Designing a minibinder against a Butyricimonas RNA polymerase sigma-70 factor

A tryptophan, the only one in a largely helical site lined with leucines, aromatic rings and basic side chains, was the most distinctive residue on this surface. The target was an RNA polymerase sigma-70 factor from Butyricimonas, and the binder was a helical miniprotein of 70 residues. All structures and outcomes here were computed, and none was measured.

Target sequence: MPRGSKHIHFTNGESIIFDEYFRSNFNKFVAFTSRFLVDTQQGEDVVQDTFVQMWETADLTFESEPALSAYMYRVIRNRILNDLKHLKIQEKYNERMRREMESESFLVKSVWDEETRHLLYKAIDTLTPQCKEVIRYHLEGKKNQEIAELMEISIVTVKSHKMVAYRQLRESLSKIIFCLFLTSLH

Starting binder: SFTFEDILRDDEFDVALFDYLLFKLVGNPEKARAARRRLDAYLRRQIRRFRREGNTDSARLLRAFRRFLF

Folding the sequences together gives this model.
Amino acid sequence: MPRGSKHIHFTNGESIIFDEYFRSNFNKFVAFTSRFLVDTQQGEDVVQDTFVQMWETADLTFESEPALSAYMYRVIRNRILNDLKHLKIQEKYNERMRREMESESFLVKSVWDEETRHLLYKAIDTLTPQCKEVIRYHLEGKKNQEIAELMEISIVTVKSHKMVAYRQLRESLSKIIFCLFLTSLH
Amino acid sequence: SFTFEDILRDDEFDVALFDYLLFKLVGNPEKARAARRRLDAYLRRQIRRFRREGNTDSARLLRAFRRFLF
Repeated sequence: MPRGSKHIHFTNGESIIFDEYFRSNFNKFVAFTSRFLVDTQQGEDVVQDTFVQMWETADLTFESEPALSAYMYRVIRNRILNDLKHLKIQEKYNERMRREMESESFLVKSVWDEETRHLLYKAIDTLTPQCKEVIRYHLEGKKNQEIAELMEISIVTVKSHKMVAYRQLRESLSKIIFCLFLTSLH
Repeated sequence: SFTFEDILRDDEFDVALFDYLLFKLVGNPEKARAARRRLDAYLRRQIRRFRREGNTDSARLLRAFRRFLF
């Protein structure tokens, strides 16, 4: 099926298929651009241009997939910042916002937020149907009694489903989320 | 003795952290602020506990995490 498929190589000898990385990560990187840009189409264009540039690069070798992701976030942020520099808006607030966006701490927090967001969506999809439904109602702002009525279960069972759901999220994510934070301290 | 790893297993931490992250995700600022207040209160209690017990490393780490989140 693939003719001349492009691979991304890692220093440990492993590789991944470029098209699969693109499909799996495109939406995550587009979501990241919303921290800088209001226009969704502009964000999509920046991410797509970044992947096109990678496709045209003869040798794609990274230390690891996390290192590749870190590279992608930096390239995308730098492209956006360059685009913003070409907007001649004479406001002191625009220059201050741009300087804040250039800071390493802003990049690190923005990456952490987006990686965490991505992991949360995936983890919720692994919950049991009843736990997932309780979480969905909860996020809609429904109180435990209202959820109990909607699902035709007791309020005690609603609370139990919430606790099971949160324990499962903890086991899947809390260590990873905290490790991402620890990495940010370097 | 009580350590930072015990926080990562605590149900109260789970509820506060994930409520905060999830309500931010779905764009519910009122619920996110309420969850933030509960998470902040929890973290401050654990920081004080670590300090009382002489675990200054865990206290500093948890304080850094609190500042990072907020």

In the starting model, binder helix 2 lay against target L120, H138, L139, Y166 and R170, while helix 4 met the tryptophan, W112, along with F178 and F181. Every residue numbered above 70 belongs to the target. Each candidate was made from the best design so far, called the template, and compared with it.

The first candidate combined D to E at position 14, F to Y at 65, F to D at 68 and L to M at 69, and it ranked far lower. Binder E14 kept the salt bridge to target R170, but helix 4 rearranged as the pose shifted. Binder F68 had rested against target V108, K109, W112 and F181, whereas D68 lay by S184 and L185. Binder Y65 traded F178 for L185, and M69 lost W112. Uncovering the tryptophan probably hurt, though no single mutation could be blamed.

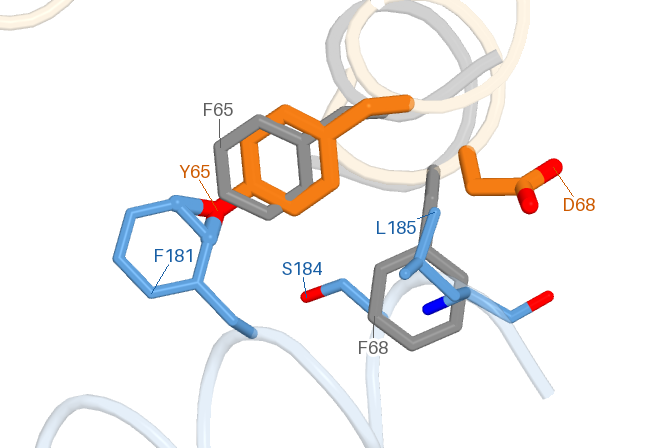
F to D at position 68 and F to Y at 65 near target F181, S184 and L185, with the old binder laid onto the new pose, old side chains in gray, new ones in orange and target residues in blue. Only one of the repeated predictions is pictured each time, with dashes for its possible hydrogen bonds; some don't hold up in repeat predictions, and the text doesn't count them.

V to W at position 15, in helix 2, was predicted to be strongly damaging. The valine had touched target Y166, and the tryptophan also reached K162 and M163. Over in helix 4, binder L61 lost target F178 and F68 lost K109, although other contacts formed. The bulky ring may have disturbed how the whole binder sat.

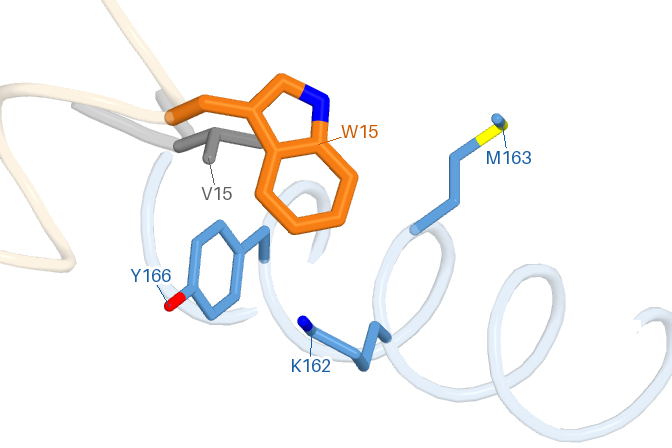
V to W at position 15, with target K162, M163 and Y166.

F to W at position 4, in helix 1, was predicted to be neutral. Either ring rested on target F178, and binder L8 picked up a contact with S174. The larger aromatic surface apparently added little, and the template stayed unchanged.

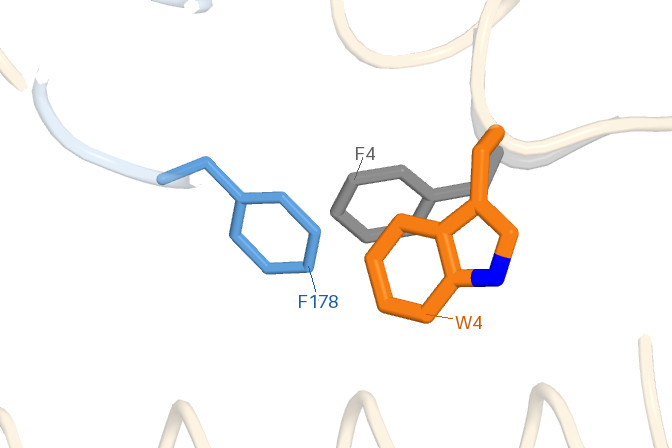
F to W at position 4, beside target F178.

With L to I at position 69, the ranking stayed about level, so the leucine remained. Both isomers lay against target W112 from helix 4, suggesting that either shape could cover this part of the ring. Binder L61 lost its contact with F178 at no evident cost.

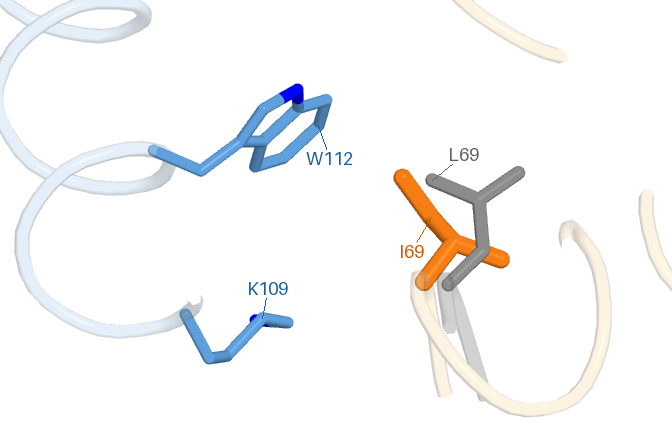
L to I at position 69, with target K109 and W112.

L to F at position 61, also in helix 4, was predicted to be tolerated, without any gain. The phenylalanine kept the leucine's contacts with target F178 and L182 and added F181, while binder F13 also reached F178. Leucine may already have covered this greasy patch adequately, and it was retained.

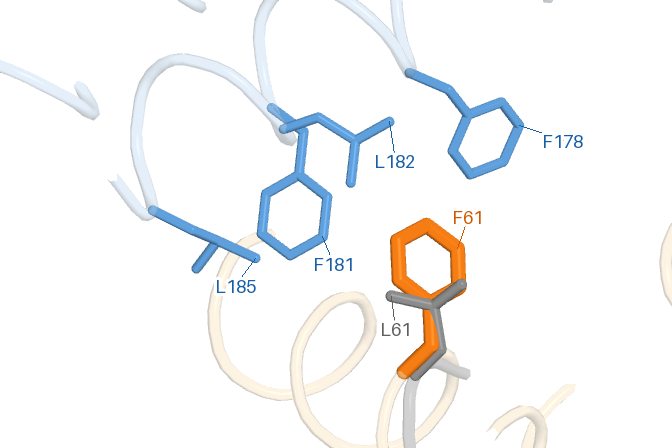
L to F at position 61, among target F178, F181, L182 and L185.

The next candidate carried R to F at position 9, L to E at 22, A to E at 64 and L to F at 69, and ranked far below the template. It could not be placed reliably on the target. Previously, binder L22 had nestled against target L120 and L139 and L69 against W112, while R9 and A64 only grazed R170 and F181, respectively. Burying a carboxylate among leucines is costly, which made E22 a plausible but unproven cause.

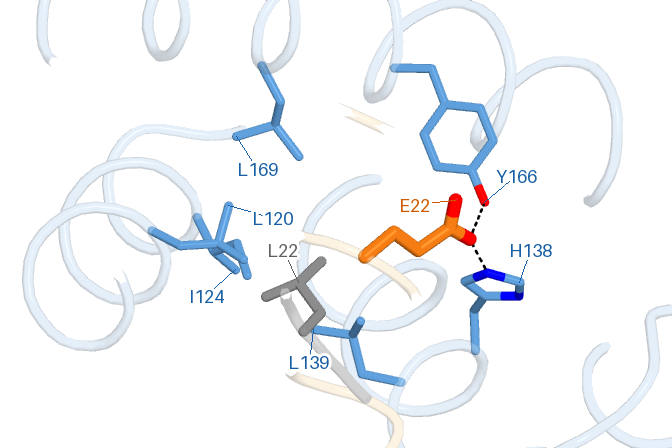
L to E at position 22, with target L120, I124, L139 and Y166 among the residues shown.

L to D at position 25, in helix 2, was predicted to be advantageous, and this candidate became the template. The leucine had simply leaned on target R117 and Y121. The aspartate kept both contacts while forming a salt bridge with the arginine and a hydrogen bond with the tyrosine, so it likely suited their polar ends better. Further contacts may have helped: binder E5 paired with target K175, L8 met S174, and L22 reached I124.

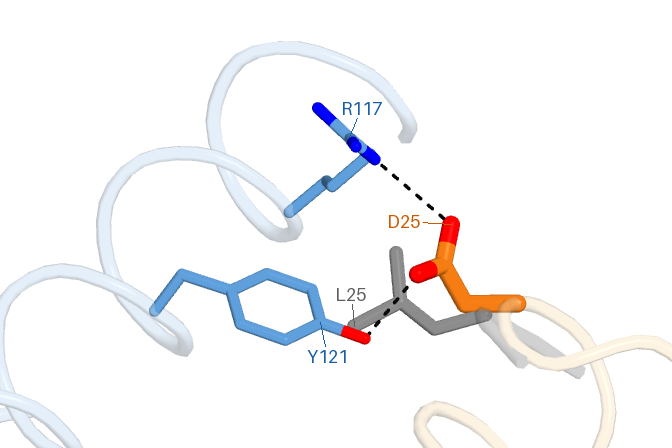
L to D at position 25, with target R117 and Y121.

F to N at position 68 ranked lower than the new template. The ring had contacted target K109, W112 and F181. The asparagine still touched F181 and made a hydrogen bond to S184 and a backbone hydrogen bond with K109, but it lost W112, as did binder L21. The new polar bonds apparently did not repay the lost packing around the tryptophan.

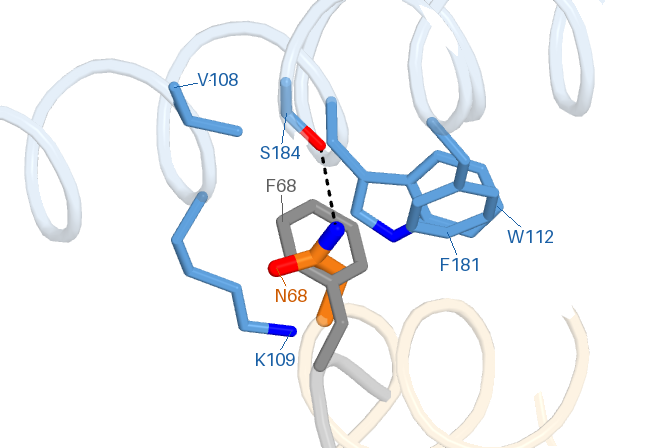
F to N at position 68, with target K109, W112, F181 and S184.

Together, E to Q at position 5, L to F at 8, D to Q at 25 and K to E at 31 were predicted to be highly deleterious. Binder Q5 gave up the salt bridge to target K175. Binder Q25 still touched R117, but without the salt bridge or the hydrogen bond to Y121. Position 8 moved from target S174 and K175 to F178, and position 31 lost its faint contact with G141. Removing acids that faced basic residues was a reasonable explanation, though the mutations were not separated.

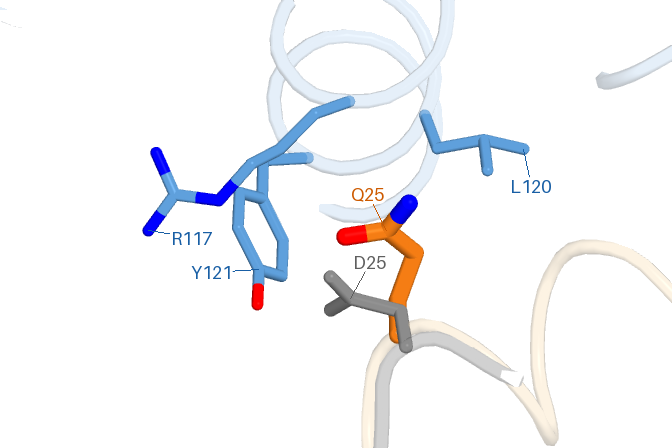
D to Q at position 25, with target R117, L120 and Y121.

K to R at position 31, in helix 3, ranked about the same as the template and was not adopted. The lysine had only brushed target G141, whereas the arginine lay against it and hydrogen bonded to its backbone. Such a bond to a loop may gain little over bonding to water.

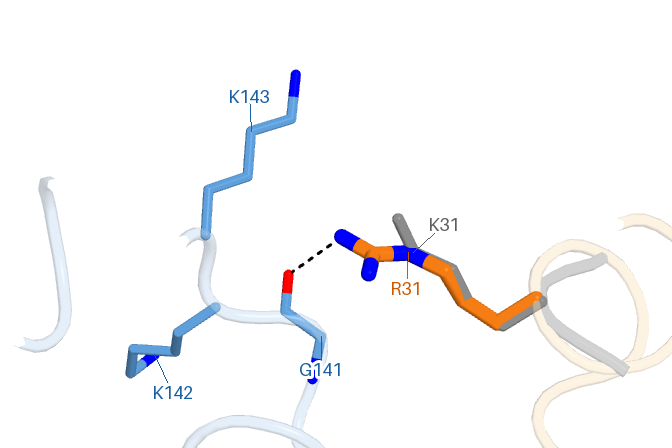
K to R at position 31, beside target G141, K142 and K143.

For D to A at position 57, the prediction was neutral. Neither side chain at this helix 4 position made a lasting contact with the target, which fitted the result, and the aspartate stayed.

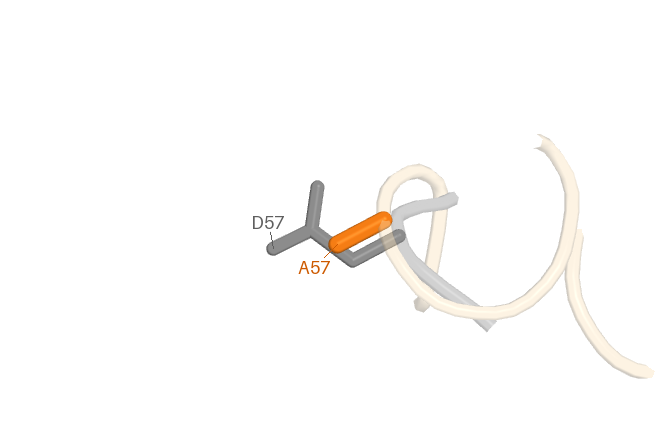
D to A at position 57, with no target residue near enough to draw.

A candidate with F to K at position 18, D to N at 19, F to Y at 68 and L to M at 69 ranked much lower, and its model gave no trustworthy placement. In the template, binder F18 sat among target L120, Y166, L169, R170 and L173, D19 hydrogen bonded to H138 and Y166, and F68 and L69 covered W112. A lysine in that mostly nonpolar pocket, beside an arginine, seemed the poorest match, but any of the four could have contributed.

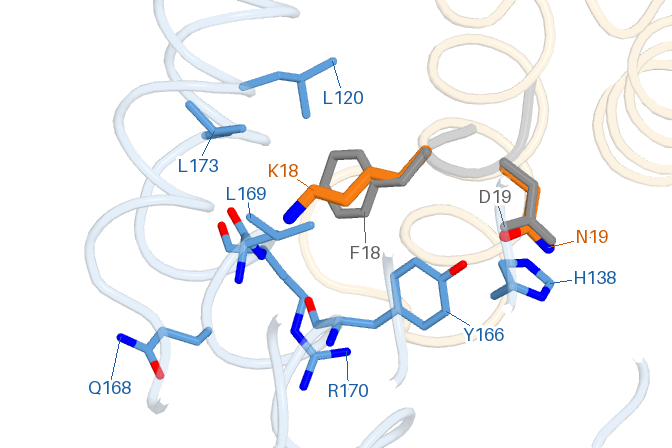
F to K at position 18 and D to N at 19, with the variant laid onto the earlier pose near target L120, H138, Y166, L169 and R170.

The combination of V to T at position 15, L to Y at 21, F to N at 23 and L to V at 61 was predicted to be damaging. The binder took a different pose, in which position 21 left target W112 and L120 for L182, T183 and H186, hydrogen bonding to the histidine. Binder N23 lost H138 and L139, V61 lost F178 and L182, and T15 skimmed R170 instead of resting on Y166. Thinning several hydrophobic contacts at once may have unseated the original arrangement.

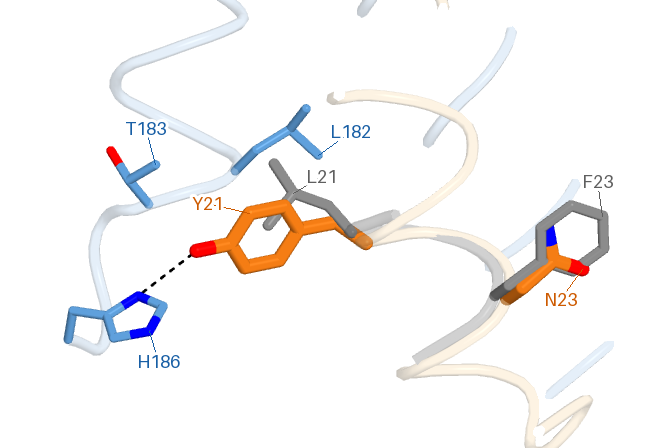
L to Y at position 21 and F to N at 23, with the old binder laid onto the new pose and target L182, T183 and H186 shown.

F to E at position 4 was predicted to be tolerated, leaving the template as it was. The glutamate still lay against target F178, which binder L8 now touched too. Since phenylalanine, tryptophan and glutamate fared alike, this position probably contributed little.

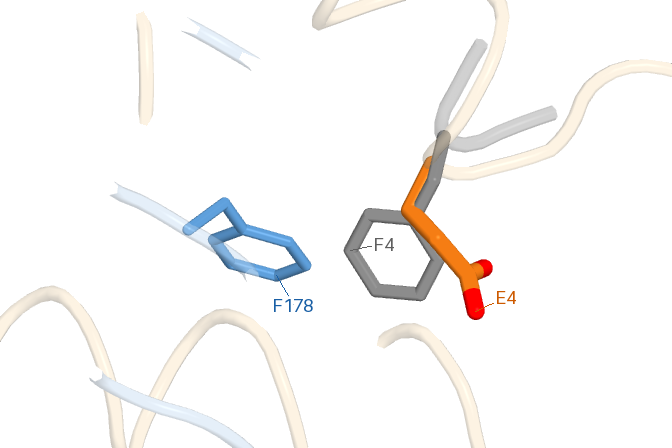
F to E at position 4, beside target F178.

D to T at position 19, in helix 2, was predicted to be deleterious. The aspartate's hydrogen bonds to target H138 and Y166 disappeared, and the threonine scarcely reached the tyrosine. Binder D11 also lost its salt bridge to R167, and R9 its backbone hydrogen bond with R170. A short, branched alcohol apparently could not span the two partners as the carboxylate had.

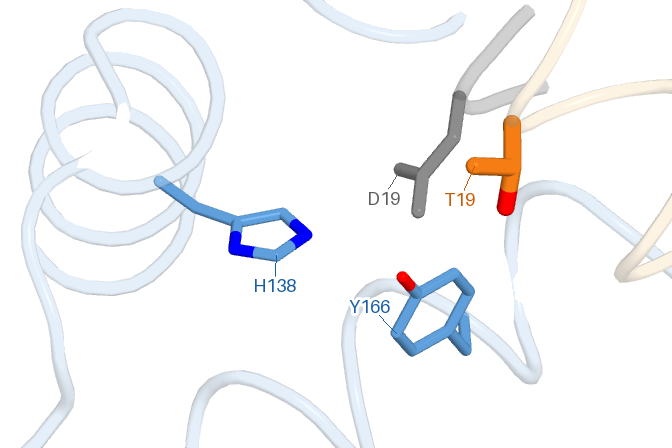
D to T at position 19, with target H138 and Y166.

Another candidate joined D to F at position 14, V to T at 15, L to A at 22 and K to R at 31. It ranked higher and became the template. Binder D14 had formed a salt bridge with target R170 and a hydrogen bond with S174, whereas F14 spread across L169, R170, L173 and S174. Binder T15 kept Y166, and R31 bonded to the backbone of G141. The smaller A22 held target L120 and L139 but let go of Y121 and I124, and binder F18 now reached I124.

Extra hydrophobic burial by F14, perhaps with room made for F18, was a plausible reason. The credit still belonged to the group, since only R31 had been tried alone, with a neutral result.

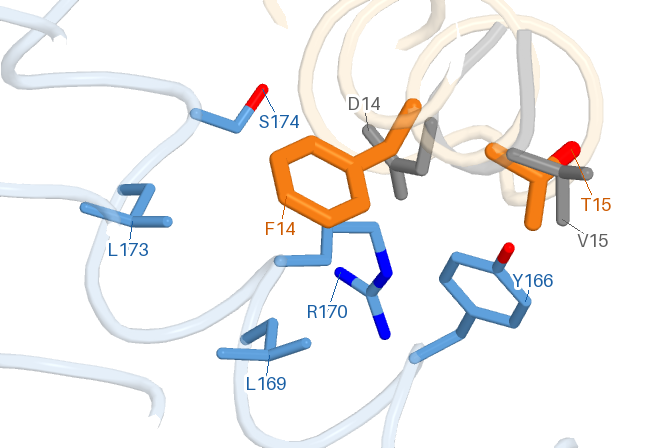
D to F at position 14 and V to T at 15, with target Y166, L169, R170, L173 and S174.

F to L at position 18, A to K at 22, K to E at 24 and F to L at 65 were jointly predicted to be severely damaging, and no dependable pose emerged. Binder F18 had filled the space among target L120, I124, I135, Y166 and L169, A22 had faced L120 and L139, and F65 had met F178 and F181. Binder E24 might have relieved the repulsion between K24 and target K109. Any such benefit was presumably outweighed by losing two rings and placing a charge against leucines.

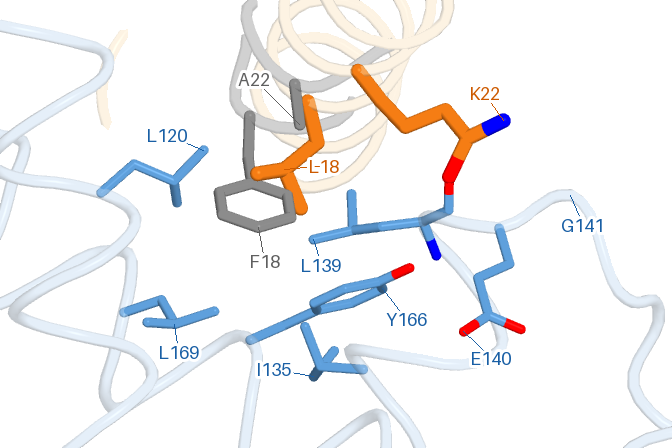
F to L at position 18 and A to K at 22, with target L120, I135, L139, Y166 and L169.

With D to A at position 19, D to F at 25, R to A at 31 and F to A at 68, the design ranked far lower. The pose shifted, binder A19 and A31 lost their partners, and A68 left target W112 and F181, only grazing K109 and S184. Binder F25 lay against D113, T116 and R117 and made a backbone hydrogen bond with Y121, but the salt bridge was gone. The result agreed with the single mutations at 19, 25 and 68, without showing which loss mattered most.

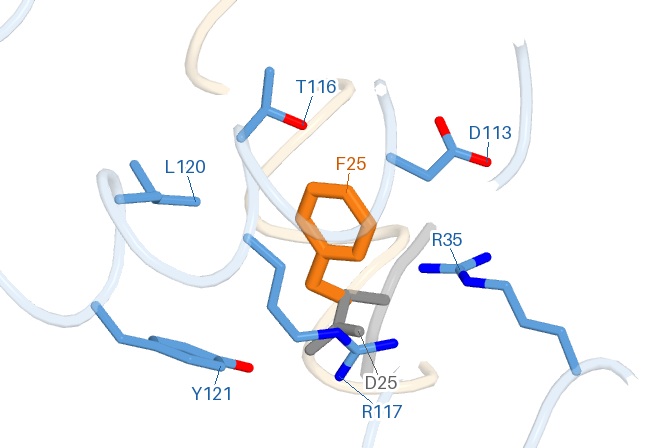
D to F at position 25, with target D113, T116, R117 and Y121.

The best design overall therefore carried D to F at position 14, V to T at 15, L to A at 22, L to D at 25 and K to R at 31. It ranked far higher than the starting binder, and its interface was predicted with confidence.

Final binder: SFTFEDILRDDEFFTALFDYLAFKDVGNPERARAARRRLDAYLRRQIRRFRREGNTDSARLLRAFRRFLF

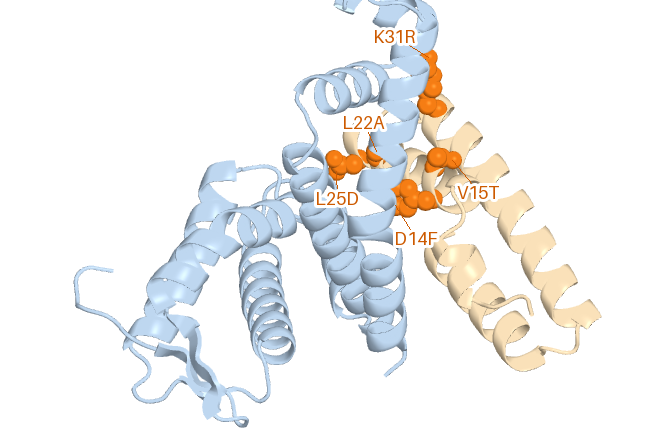
The whole final complex, with the target in pale blue, the binder in pale orange and side chains that differ from the start as orange spheres.

Taken together, the predictions favored a binder whose helix 2 combined a hydrophobic center with well-placed acids. Single mutations supported aspartate at 19, facing target H138 and Y166, and aspartate at 25, facing R117 and Y121. Grouped mutations, which were weaker evidence, pointed to phenylalanines at 14 and 18 for the nonpolar surface around target L169, and to a nonpolar residue at 22, where alanine sufficed. In helix 4, the models preferred phenylalanine at 68 against target W112 and F181, accompanied by hydrophobic residues at 61, 65 and 69. Binder positions 4 and 57 were permissive.

The predictions disfavored a bulky ring at binder position 15, a small or polar residue at 68 and, less certainly, a charge at 18 or 22. Added contacts alone often changed nothing. The higher-ranked designs kept the target's tryptophan and leucines covered while offering carboxylates to the polar side chains beside them.